# Reading a nanobody interface on a bacterial cysteine cluster protein

The surface covered by the binder is a mix of greasy and charged ground: exposed nonpolar side chains on helices and neighbouring loops, with acidic residues around them. It belongs to a bacterial YkgJ family cysteine cluster protein, and the binder is a nanobody. Structures and outcomes alike were computed, not measured, and the predicted effects on binding may be mistaken.

Target sequence: MKELKSTDIFECTMCGKCCQGYGGTYVTETDIQAIAEFIGKSPETVRAEYCQLSGGKPVLAQGEDGKCVFFTNKCSIHPVKPKMCRKWPFLEAVIKDEKNWERMASCCPGCKTDVPIEHVKAVIQALLNGEIKDEG

Starting binder sequence: QVQLVESGGGLVQPGGSLRLSCAASGFTLSDRPSSWVRQAPGEGFEWVSSIARSGRIYDGDSAKGRFTTSRDDAKNTLYLQMSNLQPEDTGVYYCATYYYLPLGGVESSWGQGTQVTVSS

Structure prediction before any mutation:
Amino acid sequence: MKELKSTDIFECTMCGKCCQGYGGTYVTETDIQAIAEFIGKSPETVRAEYCQLSGGKPVLAQGEDGKCVFFTNKCSIHPVKPKMCRKWPFLEAVIKDEKNWERMASCCPGCKTDVPIEHVKAVIQALLNGEIKDEG
Amino acid sequence: QVQLVESGGGLVQPGGSLRLSCAASGFTLSDRPSSWVRQAPGEGFEWVSSIARSGRIYDGDSAKGRFTTSRDDAKNTLYLQMSNLQPEDTGVYYCATYYYLPLGGVESSWGQGTQVTVSS
Repeated sequence: MKELKSTDIFECTMCGKCCQGYGGTYVTETDIQAIAEFIGKSPETVRAEYCQLSGGKPVLAQGEDGKCVFFTNKCSIHPVKPKMCRKWPFLEAVIKDEKNWERMASCCPGCKTDVPIEHVKAVIQALLNGEIKDEG
Repeated sequence: QVQLVESGGGLVQPGGSLRLSCAASGFTLSDRPSSWVRQAPGEGFEWVSSIARSGRIYDGDSAKGRFTTSRDDAKNTLYLQMSNLQPEDTGVYYCATYYYLPLGGVESSWGQGTQVTVSS
């Protein structure tokens, strides 16, 4: 196949390392509604009990261990991960410096290293341009 | 108290089919979201599919077109119907459920897994 797919370069292994963020995960209203539907709570409850504010904008709260509130031993909302979580590892930084892919792959086992870097950059560029969708 | 038991795994030829079951006890399966997750030998975990509390099905890339997730509320059992199995589908298949506590608490329960081996 000659078509570009996000799964050509990345498949999440649910390792949980990205759930340890010091900046928090921004959530949109669409994210909040999807989470609410998935976990069986109202959007108001999600905002009140699972989010906090960062600079006036909602982010997922941190639990007592400093990790994302939805992380246990795996992400409990994996199917409805916020848009910000889905952007990893498809970062513009890889386009600017292709060595960043190797650095990201050293800590994220979902990043495939047996794919030519030019294909990695092509997939990321297509995702950033909106030409393809993140499938996973 | 809360328990999930997977079954239905086994050895199958490429192209074959299997139906996995996840029997739940100690809670009502339809009150919580549940997931199928698999782990191939020597690899990380891969999300296969989920069912929301509402009953809405979410499929991972590996499940689309080949796997069907369902829930039988009368039997309190989650199913994964797998068809056209390939060697890449070999691994241990787990079911998991999540409980969302007030004030941002989350807990999970996992079964022990059932082995699926696809080999010619």

In the starting model, the binder's Pro33, Ser50, Ala52 and Tyr58 gathered around the target's Phe38. Arg53 lay against the target's Gly40, and Arg56 formed a salt bridge with its Glu37. From the third binding loop (CDR3), Tyr100 packed against the target's Ile39, Phe70 and Ser76, while the backbone of Leu103 and Gly104 hydrogen-bonded to its Glu49. Each mutant below was built on the best design so far and compared with it.

## 1. Tyrosine 100 to phenylalanine, glycine 105 to arginine

With both CDR3 swaps present, the binder's predicted hold on the target loosened badly, and the starting design stayed in place. Tyr100 had packed on the target's Ile39, Phe70 and Ser76, and its side chain had hydrogen-bonded to the Ser76 backbone. Gly105 had only brushed the target's Tyr50. The mutant could not be docked with confidence, so there were no new contacts to compare. Phenylalanine cannot make tyrosine's hydroxyl hydrogen bond, but that alone seems a thin explanation for so large a loss.

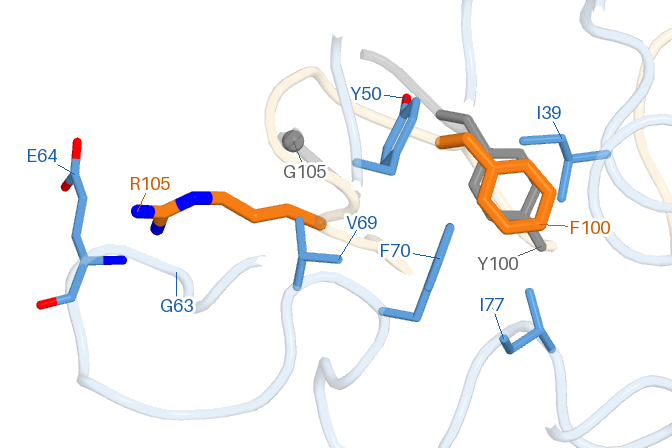
The swaps tyrosine 100 to phenylalanine and glycine 105 to arginine (old side chains gray, new ones orange), laid onto the earlier design's pose near the target's Ile39, Tyr50 and Phe70 (blue). Dashes in these pictures mark polar contacts in a single prediction; the text follows the consensus of the predictions, so the two can differ.

## 2. Arginine 53 to histidine, tyrosine 100 to phenylalanine

Scored together, these swaps gave a predicted gain, and both were carried forward. In CDR2, Arg53 had hydrogen-bonded through its side chain to the backbone of the target's Gly40. His53 lost that bond but kept the backbone pairing with Phe38 and added packing on Ile39. Phe100 gave up the bond to Ser76 and now also packed on the target's Tyr50 and Ile77. Nearby, the binder's Ser54 picked up a hydrogen bond to Glu37. The wider aromatic and nonpolar packing probably outweighed the lost polar contacts.

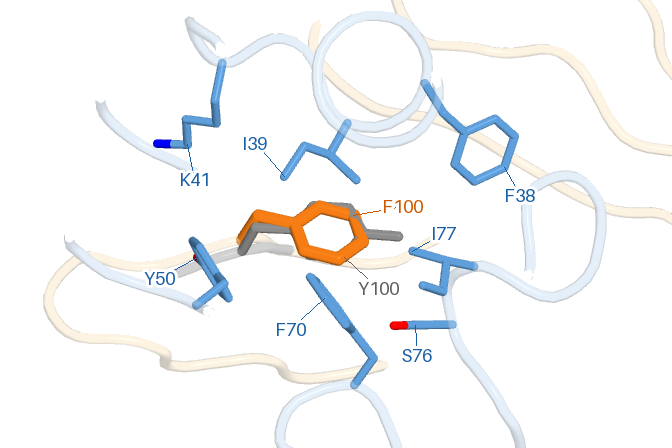
Tyrosine 100 to phenylalanine beside the target's Ile39, Tyr50, Phe70 and Ile77.

## 3. Serine 54 to arginine, phenylalanine 100 to tyrosine

Altered by these two swaps, the binder was predicted to grip the target less well, and neither was kept. Ser54, in CDR2, had hydrogen-bonded to the target's Glu37; Arg54 settled into no lasting contact, despite its opposite charge. Tyr100 regained the bond to the Ser76 backbone but lost its packing on Tyr50 and Ile77, and His53 came away from Ile39. The lost packing may account for the decline, though the pair does not show which swap cost more.

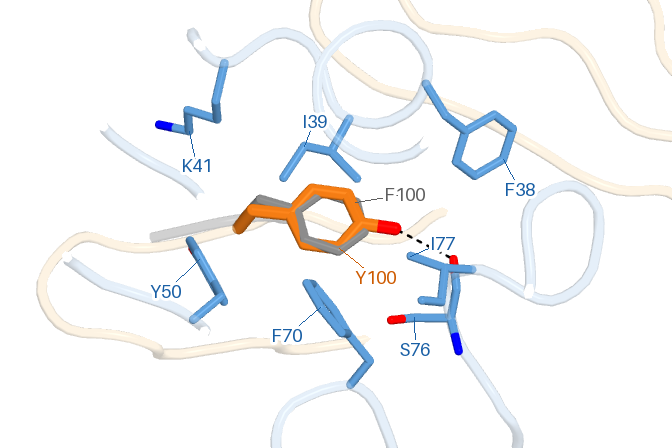
Phenylalanine 100 to tyrosine beside the target's Ile39, Tyr50, Ser76 and Ile77.

## 4. Serine 50 to threonine, proline 102 to isoleucine

The binder bearing this pair was predicted to stick to the target far worse than the best design so far, which was retained. Ser50, at the edge of CDR2, packed on the target's Phe38 and Pro79, while Pro102 in CDR3 just grazed Glu49. The model found no trustworthy placement for the mutant. Threonine is bulkier than serine, so crowding against Phe38 and Pro79 is a plausible cause, but the isoleucine swap came with it.

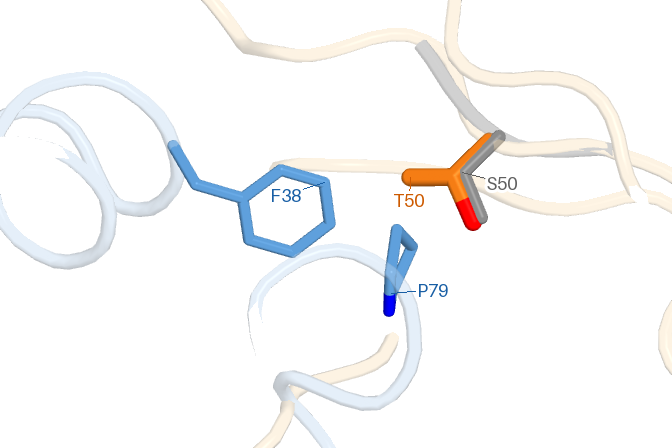
Serine 50 to threonine, laid onto the earlier design's pose, with the target's Phe38 and Pro79.

## 5. Tyrosine 98 to histidine, glycine 105 to arginine

This double mutant was expected to show stronger binding than the best design so far, and it took that place. In CDR3, His98 packed on the target's Ser76 just as Tyr98 had. Arg105 lost the backbone hydrogen bond that Gly105 had made to Tyr50 and merely skirted that residue. The gains lay further along: the binder's Ser108 hydrogen-bonded to and packed on Thr72, and Trp110 reached Asn73. Those extra contacts may explain the improvement, but credit cannot be divided between the swaps. Arginine 105 had also been part of the first, failed mutant, so its effect appears to depend on its surroundings.

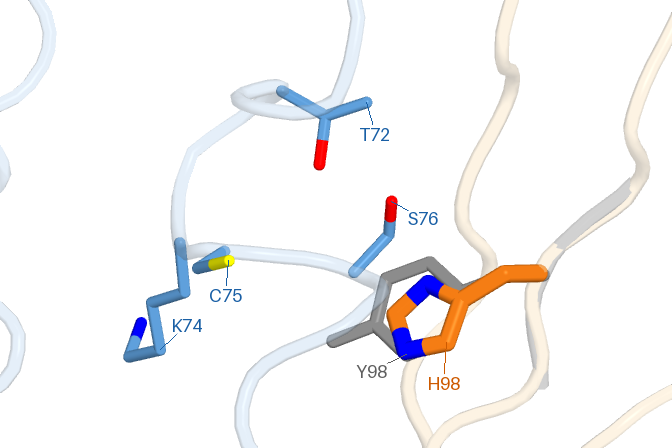
Tyrosine 98 to histidine near the target's Thr72, Lys74, Cys75 and Ser76.

## 6. Phenylalanine 100 to tyrosine, proline 102 to tyrosine

With these two CDR3 swaps present, the binder's predicted hold was about the same, so the best design so far was left unchanged. Tyr100 kept its packing on the target's Ile39, Phe70, Ser76 and Ile77, lost Tyr50, and regained the side-chain bond to the Ser76 backbone. Tyr102, like Pro102, made only light contact near Glu49. One polar contact gained for some packing lost looks like an even trade.

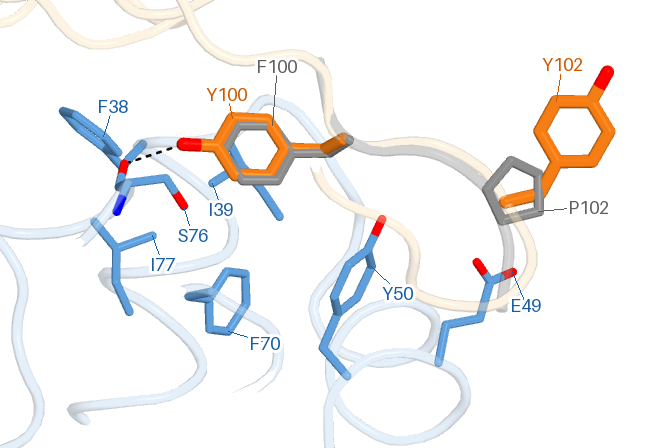
Phenylalanine 100 to tyrosine and proline 102 to tyrosine near the target's Ile39, Glu49, Tyr50 and Ser76.

## 7. Tyrosine 58 to lysine, glutamate 107 to tryptophan

Scored as a pair, these swaps brought a large predicted loss and were dropped. Tyr58, in CDR2, had packed on the target's Phe38, Pro79 and Val80 and hydrogen-bonded to Glu37. Glu107, in CDR3, had touched Thr72 only lightly. No dependable pose emerged for the mutant. Lysine could in principle pair with Glu37, but it lacks the aromatic ring that covered the nonpolar cluster, which may have mattered more.

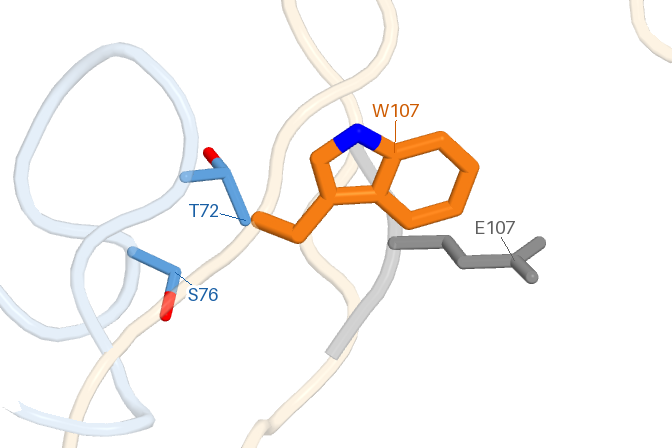
Glutamate 107 to tryptophan, laid onto the earlier design's pose, with the target's Thr72 and Ser76.

## 8. Serine 54 to alanine, tyrosine 58 to phenylalanine

Altered by these CDR2 swaps, the binder was predicted to keep its grip much as it was, and the best design so far stood. Ala54 lost all steady contact with the target's Glu37, and Phe58 lost its hydrogen bond to the same residue. Phe58 did keep its packing on Phe38, Pro79 and Val80. The hydrogen bonds to Glu37 therefore seem to add little as long as the aromatic ring remains.

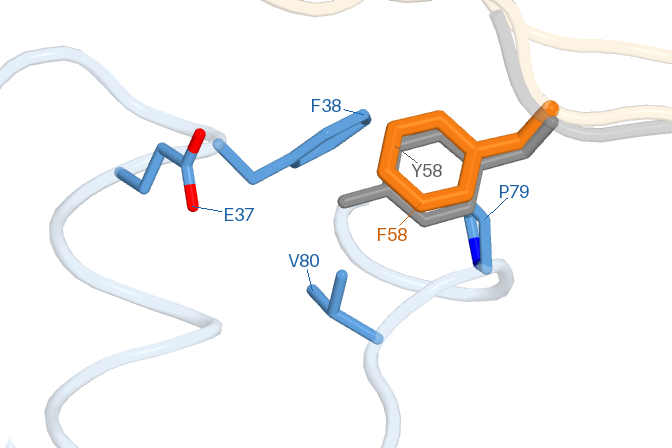
Tyrosine 58 to phenylalanine beside the target's Glu37, Phe38, Pro79 and Val80.

## 9. Arginine 56 to leucine, glycine 104 to methionine

The binder bearing this pair was predicted to stick far worse than the best design so far, and neither swap was adopted. By this stage Arg56, in CDR2, only skimmed the target's Glu37, while Gly104, in CDR3, paired backbone to backbone with Glu49. The mutant's placement was too uncertain to read. Both replacements put a nonpolar side chain near an acidic residue, a poor match that may have contributed.

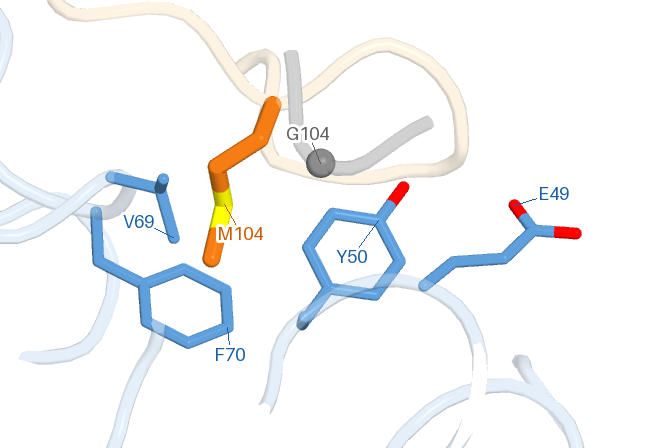
Glycine 104 to methionine, laid onto the earlier design's pose, near the target's Glu49, Tyr50, Val69 and Phe70.

## 10. Alanine 52 to valine, phenylalanine 100 to leucine

This mutant was expected to bind much more weakly than the best design so far, which remained in place. Ala52, in CDR2, packed on the target's Phe38. Phe100 packed on Ile39, Tyr50, Phe70, Ser76 and Ile77. Neither replacement could be placed reliably. Leucine is nonpolar but has no aromatic ring, and valine is bulkier than alanine; either change could have hurt.

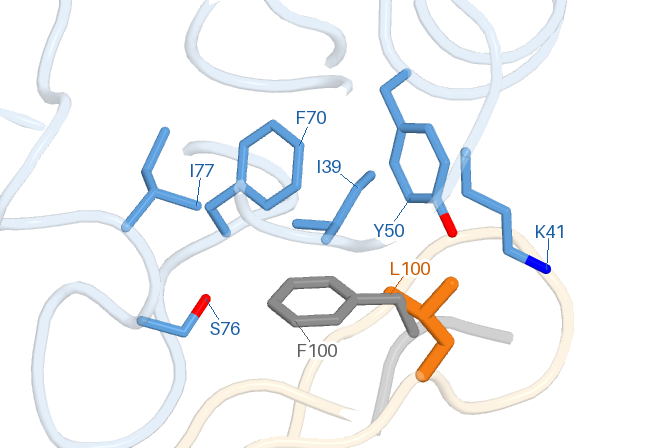
Phenylalanine 100 to leucine near the target's Ile39, Tyr50, Phe70 and Ile77.

## 11. Tyrosine 99 to asparagine, leucine 103 to arginine

With both CDR3 swaps present, the binder's predicted hold tightened, and the pair was carried forward. The contacts do not explain why. Residue 99 had no lasting contact with the target before or after, residue 103 kept its backbone hydrogen bond to Glu49, and Trp110 even lost its packing on Asn73. Arginine's positive charge near the acidic Glu49 may have helped, although no side-chain contact was seen.

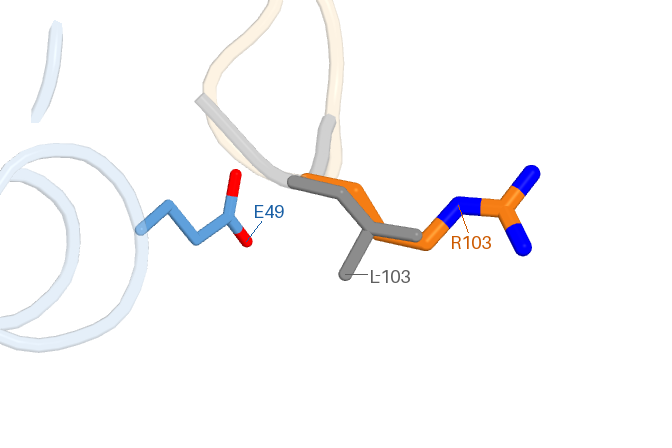
Leucine 103 to arginine beside the target's Glu49.

## 12. Serine 54 to aspartate, phenylalanine 100 to tryptophan

Scored together, these swaps gave a large predicted loss, and the best design so far held its place. Ser54 had hydrogen-bonded to the target's Glu37, and Phe100 had filled the space among Ile39, Tyr50, Phe70 and Ile77. The mutant yielded no reliable pose. Aspartate would bring like charge towards Glu37, a likely penalty, but tryptophan's extra bulk is an equally open suspect.

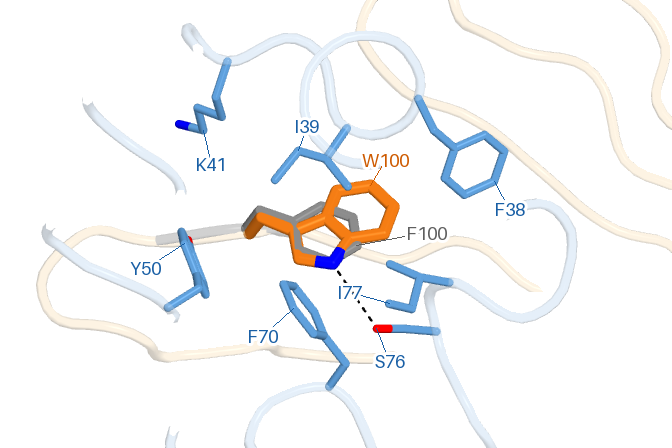
Phenylalanine 100 to tryptophan near the target's Ile39, Tyr50, Phe70 and Ser76.

## 13. Proline 33 to tyrosine, valine 106 to isoleucine

Altered by this pair, the binder was predicted to have a much looser grip, and both swaps were set aside. Pro33, in CDR1, packed on the target's Phe38 and Ile39; Val106, in CDR3, packed on Phe70 and Thr72. The mutant could not be positioned with any certainty. Both new side chains are larger, so crowding is a reasonable guess, with tyrosine the bigger change.

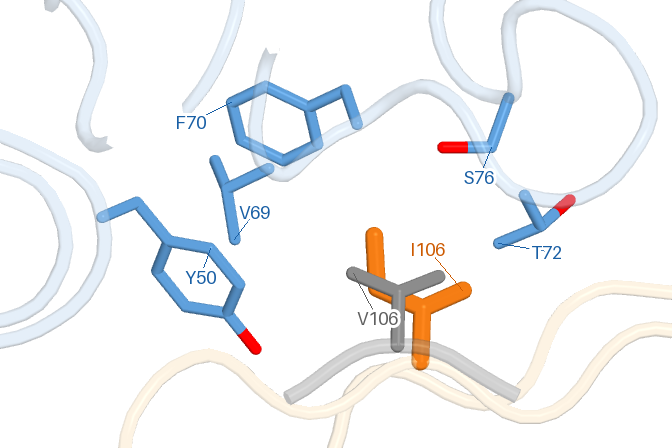
Valine 106 to isoleucine near the target's Val69, Phe70 and Thr72.

## 14. Tyrosine 58 to asparagine, phenylalanine 100 to tryptophan

The binder bearing these swaps was predicted to stick far worse than the best design so far, which went forward untouched. Tyr58 had covered the target's Phe38, Pro79 and Val80, and Phe100 had packed across Ile39, Tyr50, Phe70, Ser76 and Ile77. Again the model gave no settled pose. Asparagine is small and polar, and so a poor substitute for an aromatic ring on nonpolar ground, but tryptophan 100 again clouds the reading.

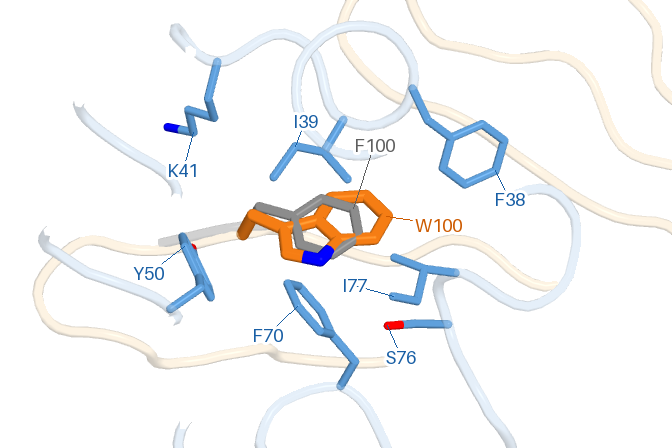
Phenylalanine 100 to tryptophan beside the target's Phe38, Ile39, Phe70 and Ile77.

## 15. Serine 50 to histidine, histidine 53 to arginine

This CDR2 mutant was expected to bind much more weakly than the best design so far, which was kept. Ser50 packed on the target's Phe38 and Pro79, and His53 on Ile39 and Gly40. The mutant's pose was not dependable. Since arginine 53 was present in the starting design, the much larger histidine at position 50 is the likelier culprit, though the two were not separated.

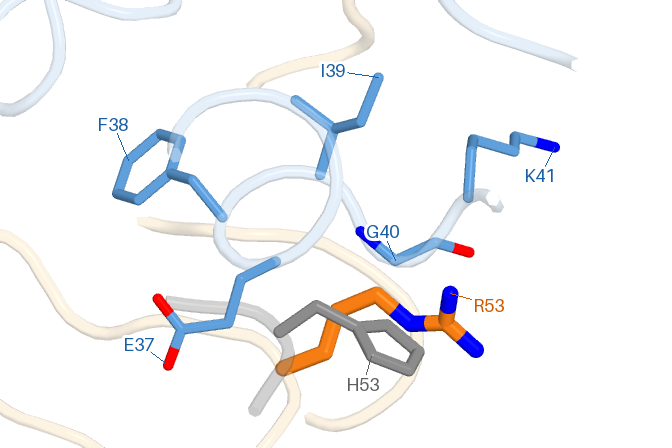
Histidine 53 to arginine, laid onto the earlier design's pose, near the target's Glu37, Phe38, Ile39 and Gly40.

## 16. Arginine 56 to serine, glycine 104 to lysine

With these swaps present, the binder's predicted hold stayed about the same, and the best design so far was not replaced. Ser56 hydrogen-bonded to the target's Glu37. Lys104 kept the backbone pairing with Glu49 and packed on Ala61. Elsewhere, Phe100 exchanged its packing on Tyr50 for a backbone hydrogen bond to it, and Val106 reached Val69. Position 104 evidently has room for a long side chain, and lysine's charge may suit the setting near Glu49 better than methionine did.

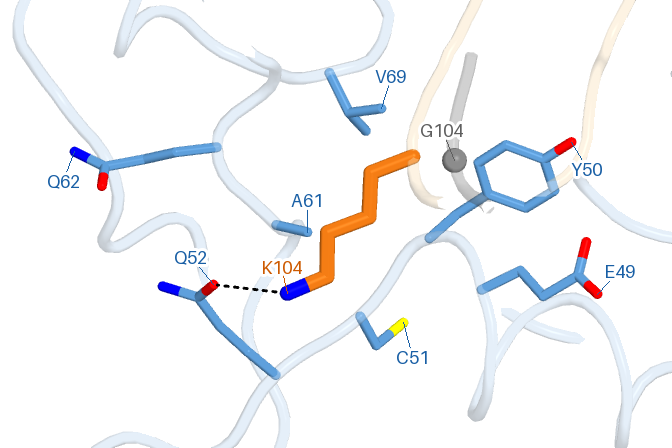
Glycine 104 to lysine near the target's Glu49, Tyr50, Ala61 and Val69.

## The final design and what this target wants

The overall best was the mutant from trial 11, carrying histidine 53, histidine 98, asparagine 99, phenylalanine 100, arginine 103 and arginine 105. It was predicted to bind far better than the start, with moderate confidence in its interface.

Final binder sequence: QVQLVESGGGLVQPGGSLRLSCAASGFTLSDRPSSWVRQAPGEGFEWVSSIAHSGRIYDGDSAKGRFTTSRDDAKNTLYLQMSNLQPEDTGVYYCATHNFLPRGRVESSWGQGTQVTVSS

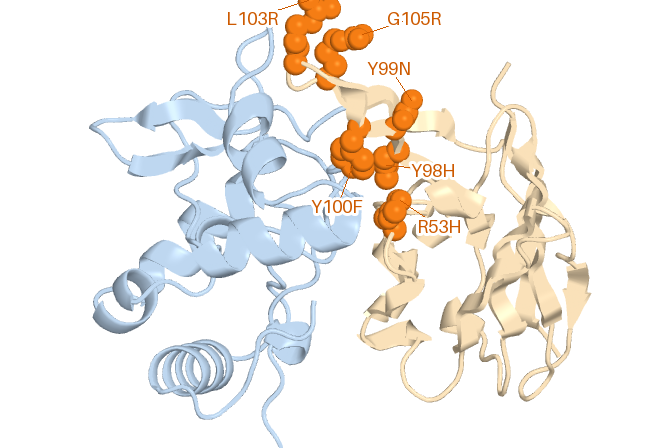
The whole final complex, with the target in pale blue, the binder in pale orange, and the side chains that differ from the start as orange spheres.

The predictions favor a binder that covers the target's nonpolar patches closely. Around Phe38, they favor small residues at binder positions 50 and 52, proline at 33, and an aromatic ring at 58, where tyrosine and phenylalanine did about equally well. Every bulkier swap tried at 33, 50 or 52 belonged to a failing pair, as did lysine and asparagine at 58.

At position 100, facing Ile39, Phe70 and Ser76, phenylalanine or tyrosine is favored. Leucine and tryptophan appeared only in large losses, always with a partner. Histidine 53 adds packing on Ile39, and valine 106 is the safer choice against Phe70 and Thr72.

Near Glu49, the backbone contacts of residues 103 and 104 deserve protection. Arginine 103 came with a gain, and lysine 104 was tolerated where methionine, in another pair, was not. Polar contacts with Glu37 look optional: alanine at 54 and serine at 56 cost little, whereas arginine or aspartate at 54 came with losses. Arginine 105 is the caution, since it appeared in both a large loss and a gain. Most swaps were tested in pairs, so these preferences are best treated as leads to test one at a time.